# A nanobody against the DUF3088 domain-containing protein of Novispirillum itersonii

The chemical problem at this site was one of mixed character. A helix, the loop that follows it and a nearby strand placed valines, prolines and a phenylalanine among acidic and basic side chains. A binder had to cover nonpolar surface while accommodating groups that are costly to separate from water.

Target sequence: MARDILYLLHPAFASETGVRQFCPDCMIVEGLLATVPGLREGLDIRYVDFPRPRQAIVDFVGPEKQGCPLLIRDTPQGRTVTEDMTEILTCLVHAHGVPAARGRVVL

Starting nanobody: QVQLVESGGGLVQAGGSLRLSCAASGNISSIYRMGWYRQTPGSQRELVATIIMDKSKSAGNTNYVDSVKGRFTISGDNAKNTVYLQMSSLKPEDTAVYYCNLMFVDSKTNLLYDYWGQGTQVTVSS

Predicted structure:
């Protein structure tokens, strides 16, 4: 059974101008990975570097969606690709045992 | 629906050259990936080269497997939705069926579409 795949930016990176930054949405996921037992083992977590094109993503699902976090799921209708954080959190809560998000919409 | 039409395969002596073409038709995103994969009997398909097709740019980013770098060149014609693979300095180990691939994500459904050609044989004799 193929696990859901989640691409993340490395926790700290340099922007295109050399400024050190982090991805806030990726850090939400890192916090969940660190605190929810079994979550990391239940997902296929892949890290990419900041600069585009993000070749590992482009090779796997094409160039249209390269934003991180990026969730890829196999469904009966086909493989889906989303960078929408509401959809990602919804999947983590309903399919991966993550507690409900306080103050965020989970569908 | 997308159709892919491949051409240009054949038999060539080692050290020779071939040029593969793949023309895509149908409903395709404004940005998508095309590429070439190859397969020998008993093996999985191997990525050879890919190119990002983006109508806003004159040349797309390319990617190659290490074994073909410096020998193969992928290029695209955005107006024709066509990709080319110029193969030079061919070796017997390049012998394979070469498949054209086109990949994009539908922005409405988030579904990935992954289209393949029928394949074209390339045979490199020593």
């Amino acid at each position: 059974m193929a696990r859901d795949i989640l691409y993340l930016l490395h926790p700290a990176f340099a922007s295109e101008t050399g400024v050190r930054q982090f991805c806030p949405d990726c850090m939400i996921v890192e916090g969940l990975l660190a605190t929810v037992p079994g979550l990391r083992e239940g997902l296929d977590i892949r890290y990419v570097d900041f600069p585009r094109p993000r070749q590992a993503i482009v090779d796997f699902v094409g160039p249209e969606k390269q934003g991180c976090p990026l969730l890829i799921r196999d469904t009966p209708q086909g493989r889906t690709v989303t960078e929408d954080m509401t959809e990602i959190l919804t999947c983590l809560v309903h399919a991966h045992g993550v507690p409900a998000a306080r103050g965020r919409v989970v569908l | 629906q997308v159709q892919l039409v491949e051409s240009g395969g054949g038999l060539v002596q080692a050290g020779g050259s071939l040029r593969l073409s793949c023309a895509a038709s149908g409903n395709i995103s404004s940005i998508y990936r095309m590429g070439w994969y190859r397969q020998t009997p008993g093996s999985q398909r191997e990525l050879v080269a890919t190119i990002i097709m983006d109508k806003s740019k004159s040349a797309g980013n390319t990617n190659y497997v290490d074994s073909v770098k410096g020998r193969f060149t992928i290029s695209g014609d955005n107006a024709k939705n066509t990709v080319y693979l110029q193969m030079s300095s061919l070796k017997p180990e390049d012998t394979a069926v070469y498949y054209c691939n086109l990949m994009f994500v539908d922005s409405k459904t988030n579904l990935l579409y992954d289209y393949w050609g029928q394949g074209t044989q390339v045979t490199v004799s020593s």

All structures and effects described here were predicted by modelling, and none was checked by experiment. Residues are numbered sequentially along each chain, without an antibody numbering scheme. Each trial placed a mutation in the incumbent, the best nanobody so far, and was judged against it.

In the starting model, the binder's CDR1 lay against the target's Val58, Asp59, Pro63 and Glu64, while CDR2 and neighbouring framework residues reached Pro53 and Gln55. CDR3 ran from the helix end at Phe60 and Val61 to the strand bearing Arg79 and Val81.

## CDR3 and CDR1 across the helix and strand

With p.Val105Thr in place, the binder appeared to match the incumbent in predicted binding. Val105, in CDR3, had rested against the target's Lys65 and Val81. Threonine, similar in shape but carrying a hydroxyl, kept the Lys65 contact, gave up Val81 and formed a hydrogen bond involving backbone with the target's Glu64. The polar gain may have offset the lost packing. Valine was retained.

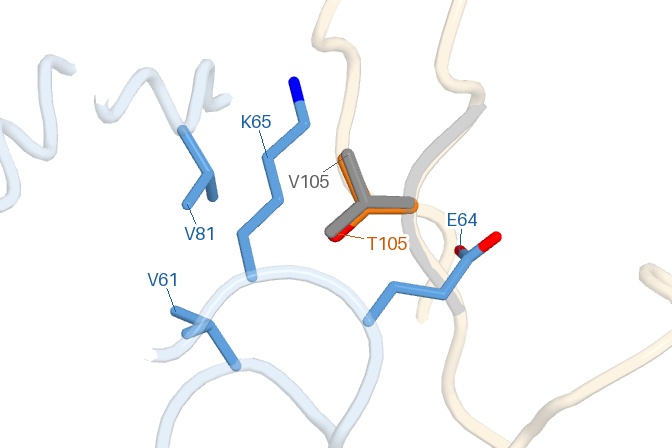
The binder's p.Val105Thr beside target Val61, Glu64, Lys65 and Val81, with the old side chain gray, the new one orange and target residues blue. Throughout, dashed lines are the polar contacts of just the one model drawn; the description keeps to bonds found in a majority of the models.

For p.Leu112Thr, the computed effect on binding was strongly unfavorable. Leu112, also in CDR3, had lain against the target's Val61 and Arg79, and its main chain was hydrogen-bonded to that of Arg79. The variant could not be placed reliably on the target. Threonine is shorter and more polar, and probably could not supply the same nonpolar cover.

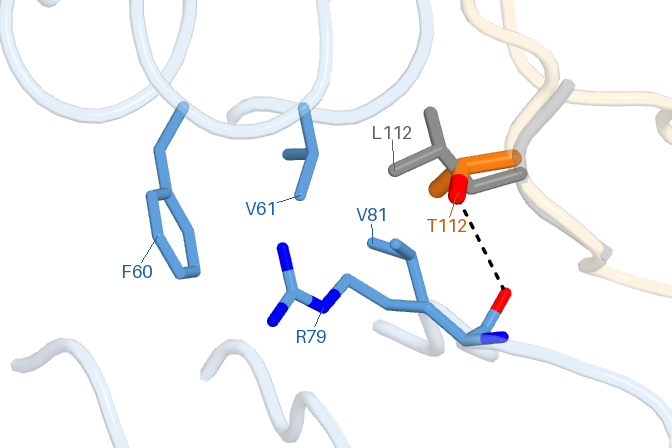
The p.Leu112Thr site with target Phe60, Val61, Arg79 and Val81.

When p.Arg33Glu was evaluated, the prediction was for far weaker binding. Arg33 of CDR1 had contacted the target's Val58 and Asp59 and donated a hydrogen bond to the Asp59 backbone. No dependable complex emerged with glutamate, which cannot donate that bond and would plausibly be repelled by the aspartate.

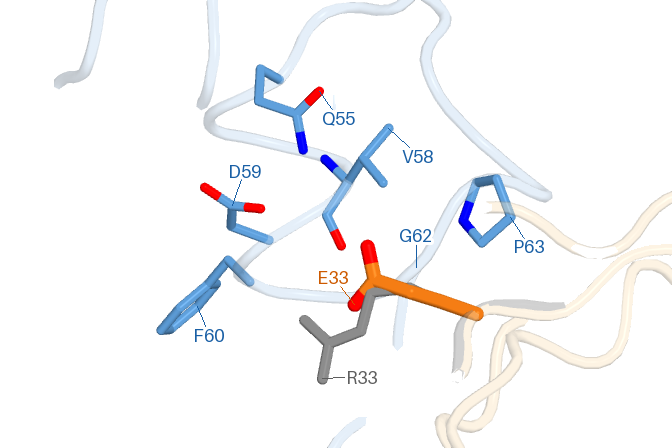
The p.Arg33Glu variant laid onto the earlier design's pose, near target Val58, Asp59, Gly62 and Pro63.

Grafting p.Leu112Asp onto the incumbent greatly loosened its modelled grip, and the binding orientation became uncertain. The target's Arg79 might seem a natural partner for an acid, but leucine had engaged it through packing and main-chain bonding. A short carboxylate beside the target's Val61 would likely shed water with little compensation. The starting design remained the incumbent.

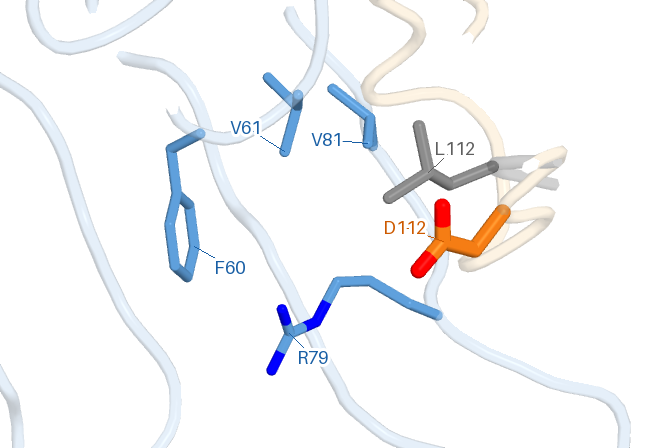
The p.Leu112Asp variant laid onto the earlier design's pose, with target Phe60, Val61, Arg79 and Val81.

## The helix around Asp59

Once p.Met103Lys was introduced, the predicted verdict was a large improvement. Met103 of CDR3 had touched the target's Phe60, Val61 and Gly62; lysine kept Phe60 and Val61 and exchanged Gly62 for Asp59. Elsewhere, the binder's Arg33 traded its bond to the Asp59 backbone for a salt bridge with that residue. The binder's Thr50 gained a hydrogen bond to target Gln55, and its Asn110 lost one to target Glu87.

Lysine resembles methionine in being long, flexible and unbranched, and its positive tip may have suited this acidic neighbourhood, although it formed no salt bridge itself. This variant became the incumbent.

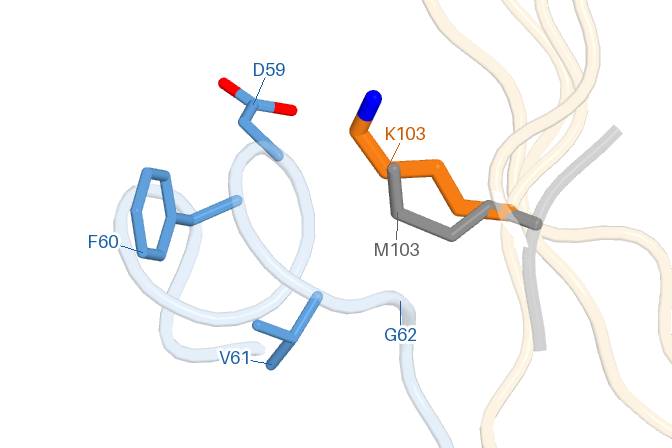
The p.Met103Lys site with target Asp59, Phe60, Val61 and Gly62.

Carrying p.Thr50Val, the binder was predicted to underperform the incumbent by a wide margin. Thr50, in CDR2, had been hydrogen-bonded to the target's Gln55, whereas valine only grazed Gln55 and Asp59. The binder's Lys103 also lost Asp59, while its Arg33 picked up target Gly62. Since valine essentially replaces the hydroxyl of threonine with a methyl, the hydroxyl was probably what mattered.

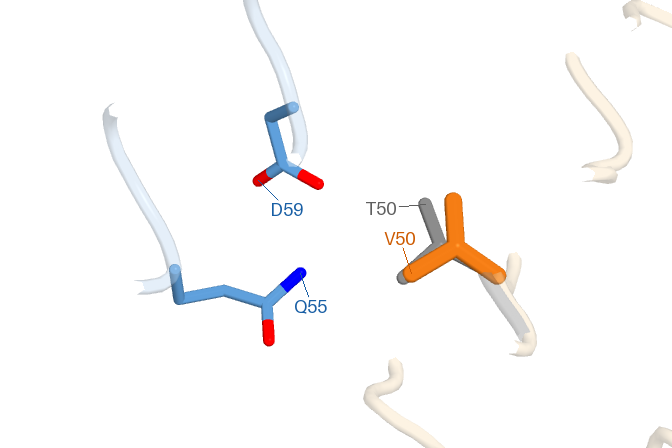
The p.Thr50Val site with target Gln55 and Asp59.

The modelled effect of p.Lys103Phe on binding was sharply unfavorable. Lysine had fitted along the target's Asp59, Phe60 and Val61, but phenylalanine yielded no trustworthy arrangement of the two proteins. A rigid, uncharged ring may have been unable to follow the path of a flexible chain, even with an aromatic neighbour on the target.

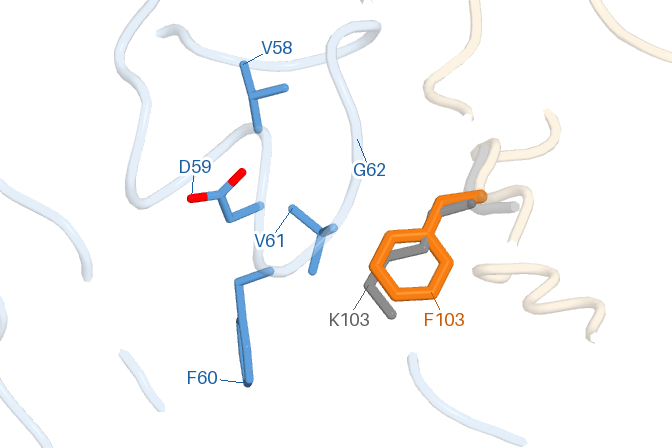
The p.Lys103Phe site with target Val58, Asp59, Phe60, Val61 and Gly62.

## The strand edge and the helix-to-loop junction

On evaluation of p.Leu112Phe, the computed call was favorable. Like leucine, phenylalanine lay against the target's Val61 and Arg79 and preserved the main-chain hydrogen bond to Arg79, although the binder's Lys103 lost contact with target Phe60. With the partners of position 112 unchanged, the gain may have come from a broader nonpolar face covering them more fully. Phe112 joined Lys103 in the incumbent.

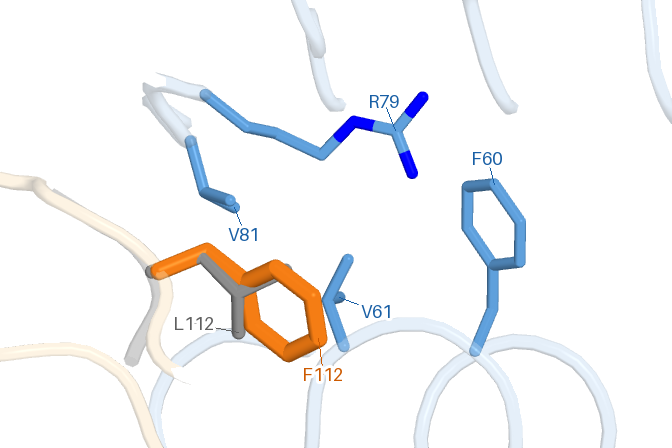
The p.Leu112Phe site with target Phe60, Val61, Arg79 and Val81.

Adding p.Arg33Ser to the incumbent severely weakened its predicted hold. Arginine had provided packing against the target's Val58 and Asp59 as well as the salt bridge, and without it no credible bound structure was obtained. Serine was presumably too small to offer anything in exchange.

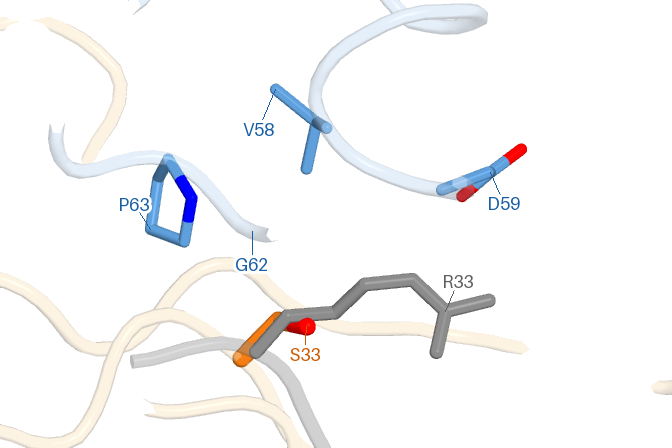
The p.Arg33Ser variant laid onto the earlier design's pose, with target Val58, Asp59, Gly62 and Pro63.

When p.Arg33Val was introduced, the verdict for predicted binding was improvement. Valine surrendered the salt bridge but kept the target's Val58 and added Gly62 and Pro63. Target Asp59 lost the binder's Lys103 and found other partners: framework Leu47 settled against it, and the binder's Thr50 and Asn63 formed hydrogen bonds to it.

The salt bridge was therefore dispensable in the model. A compact side chain apparently fitted the junction while leaving room for other groups to satisfy the aspartate. Val33 was carried forward.

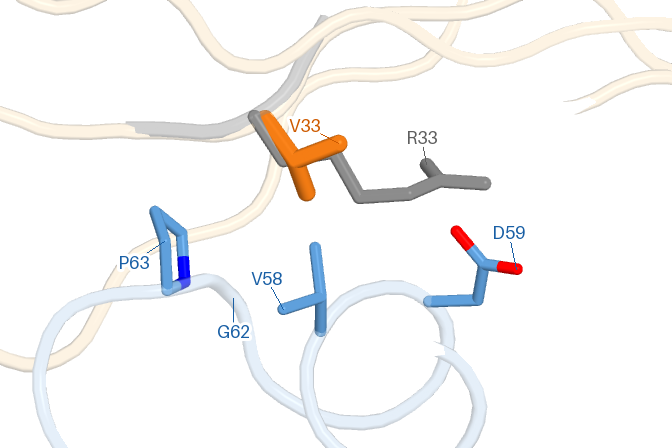
The p.Arg33Val site with target Val58, Asp59, Gly62 and Pro63.

With p.Phe112Ser in place, the binder was expected to bind less well than the incumbent. Serine retained the main-chain bond and packing with the target's Arg79 but no longer reached Val61. This separated the two roles of the position and suggested that covering Val61 added something beyond backbone pairing. The penalty was milder than for threonine or aspartate, though those had been tried in a different background.

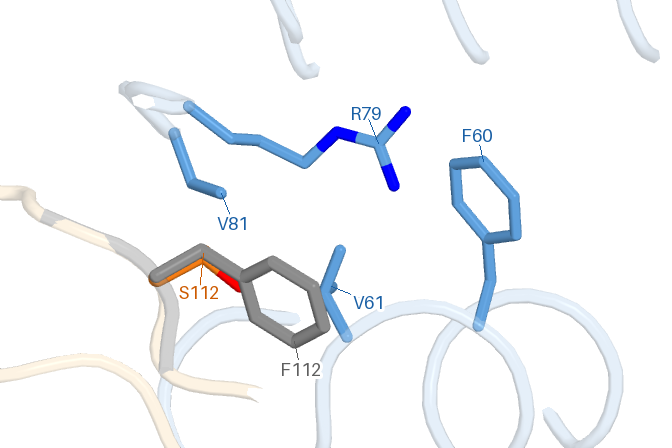
The p.Phe112Ser site with target Phe60, Val61, Arg79 and Val81.

For p.Val33Thr, the predicted effect was heavily unfavorable. Valine had sat against the target's Val58, Gly62 and Pro63, and threonine made only glancing contact with them, while the binder's Lys103 regained target Asp59. A hydroxyl held where a methyl had been may have lacked a hydrogen-bonding partner.

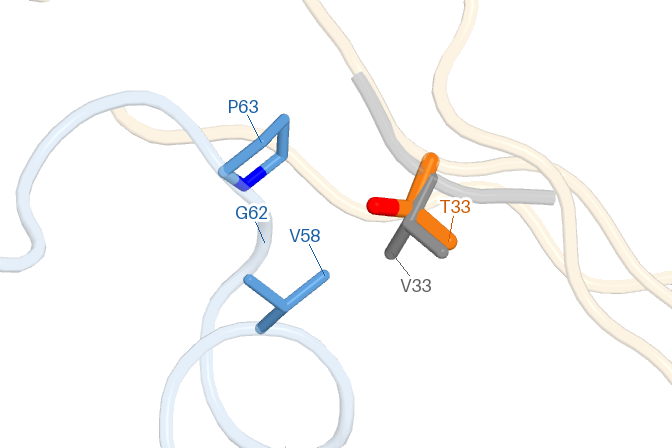
The p.Val33Thr site with target Val58, Gly62 and Pro63.

## From Phe60 along the loop to Lys65

Assessment of p.Val105Pro returned a strongly unfavorable prediction. In this incumbent, Val105 touched the target's Val61, Glu64, Lys65 and Val81; with proline, the model did not settle on a convincing complex. Proline restricts the backbone and removes its amide hydrogen. As threonine had been tolerated, a distorted CDR3 was a likelier cause than the loss of valine's particular contacts.

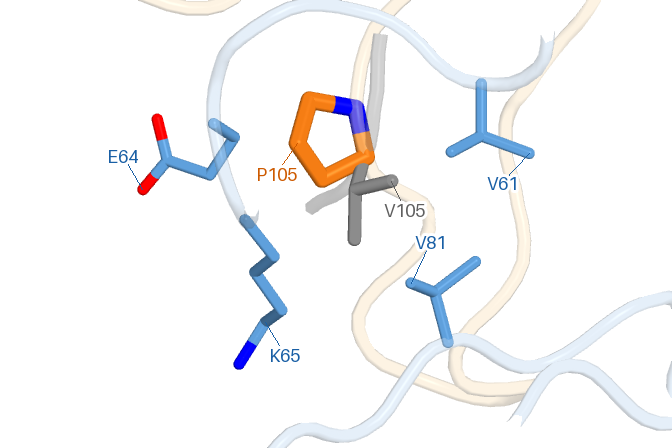
The p.Val105Pro variant laid onto the earlier design's pose, with target Val61, Glu64, Lys65 and Val81.

Placing p.Lys103Tyr in the incumbent markedly loosened its computed grip. Lysine's steady contact at this stage was with the target's Phe60, and tyrosine left the complex without a well-defined geometry. The result echoed phenylalanine, suggesting that a hydroxyl did not make a ring acceptable here.

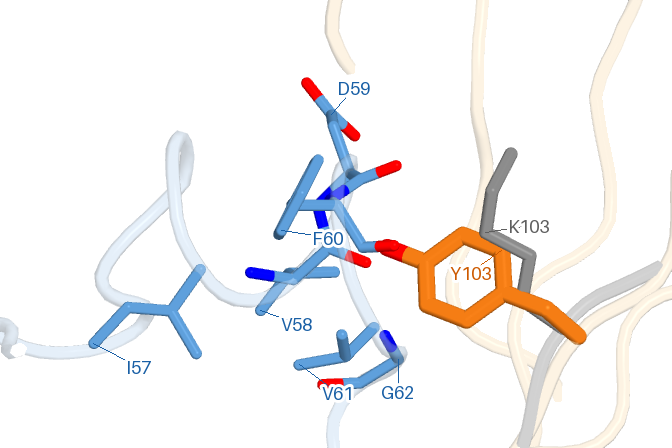
The p.Lys103Tyr site with target Ile57, Val58, Asp59, Phe60, Val61 and Gly62.

With the introduction of p.Val33Asn, the predicted verdict was little or no change. Asparagine kept the target's Val58 but not Gly62 or Pro63. The binder's Leu47, Thr50 and Asn63 lost their respective interactions with target Asp59, while its Lys103 regained contact there. These changes did not explain why asparagine was tolerated when threonine was not, and they ruled out a simple requirement for hydrophobicity. Valine stayed.

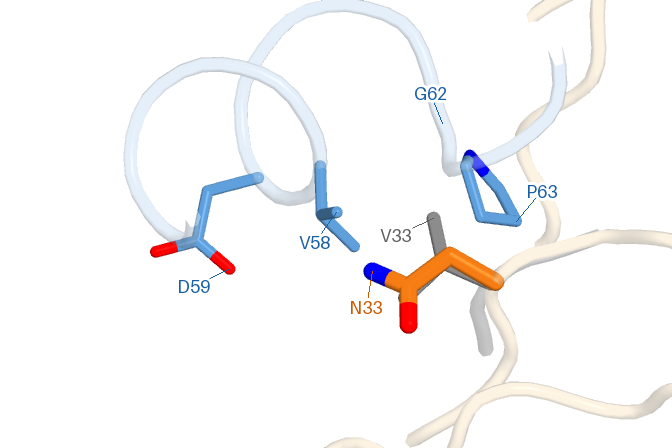
The p.Val33Asn site with target Val58, Asp59, Gly62 and Pro63.

Bearing p.Lys103Ile, the binder fell far short of the incumbent in modelled binding. Isoleucine contacted the target's Val61 and Gly62 instead of Phe60, and the binder's Val33 lost target Val58 and Gly62. Branching close to the backbone may have disturbed the seating of the neighbouring CDR1. Charge alone was an incomplete account of this position, since neutral, unbranched methionine had supported a complex where the aromatic residues did not.

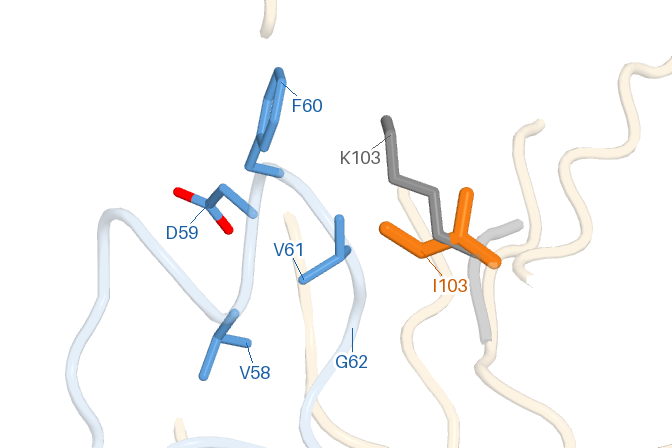
The p.Lys103Ile site with target Val58, Asp59, Phe60, Val61 and Gly62.

## CDR1 beside Pro63 and Glu64

The computed effect of p.Ser29Ala was essentially null. Ser29 of CDR1 had been hydrogen-bonded to the target's Glu64 in the starting model, but by now it only brushed that residue. Alanine made no lasting contact. The hydroxyl had apparently been contributing little, and the incumbent was kept.

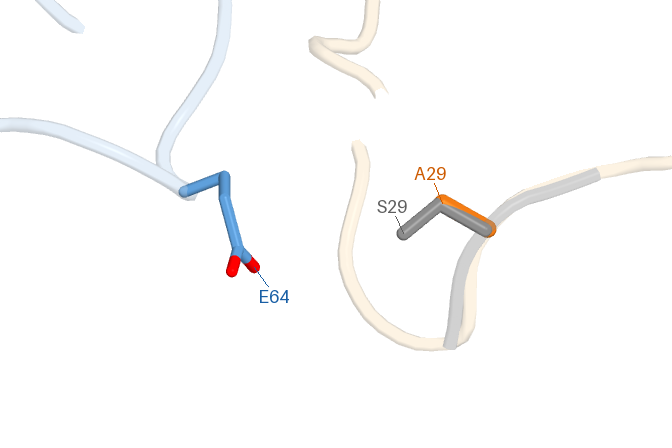
The p.Ser29Ala site with target Glu64.

When p.Ile31Lys was evaluated, the predicted call was neutral. Ile31, also in CDR1, had leaned on the target's Pro63 and Glu64. Lysine kept only Pro63 and formed no salt bridge with the glutamate. Its methylene groups may have substituted adequately for isoleucine while the charge stayed in water. Isoleucine was retained.

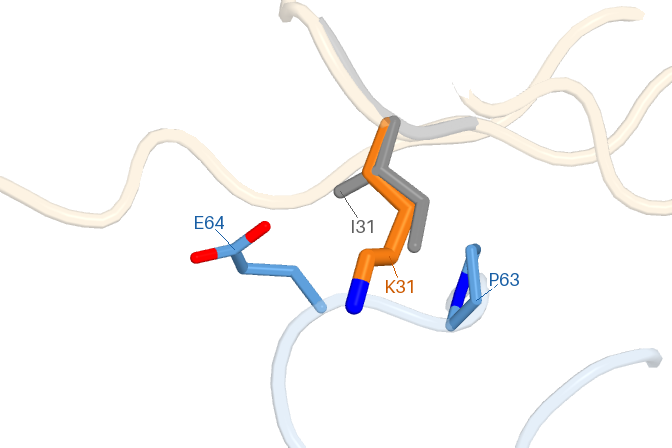
The p.Ile31Lys site with target Pro63 and Glu64.

## The interface as a whole

The best design overall carried p.Arg33Val, p.Met103Lys and p.Leu112Phe. It was predicted to bind far better than the starting nanobody, and its interface was modelled with confidence.

Final nanobody: QVQLVESGGGLVQAGGSLRLSCAASGNISSIYVMGWYRQTPGSQRELVATIIMDKSKSAGNTNYVDSVKGRFTISGDNAKNTVYLQMSSLKPEDTAVYYCNLKFVDSKTNLFYDYWGQGTQVTVSS

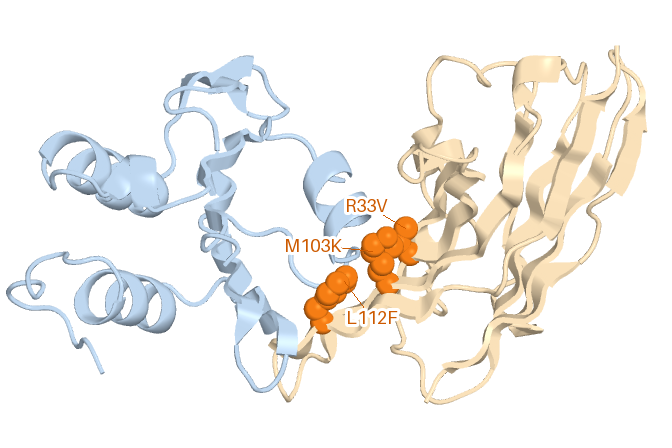
The final complex, with the target pale blue, the binder pale orange and the side chains that differ from the start as orange spheres.

The predictions favored a binder that spanned the target's helix and strand, with positions 33, 50, 103 and 112 carrying much of the interface. Position 112 called for a large nonpolar side chain over target Val61 and Arg79, preferably phenylalanine, rather than a small polar or acidic one. Position 103, beside target Phe60, favored long, flexible lysine over methionine and disfavored aromatic rings and isoleucine.

At binder position 33, the models preferred valine against target Val58, Gly62 and Pro63, with asparagine about as good. Arginine was workable, but glutamate, serine and threonine were to be avoided. Position 50 favored keeping its hydroxyl, which bonded to target Gln55 or Asp59. Position 105 accepted valine or threonine but not proline, and positions 29 and 31 tolerated the substitutions tried.

The binder's Ile52 against target Pro53, Val58 and Pro63, and its Asn110 paired with the backbone of target Val81, persisted from the starting model to the final one but were never varied. Overall, the predictions favored well-fitted packing supported by hydrogen bonds, and a nearby opposite charge was not by itself a reliable guide to choosing a side chain.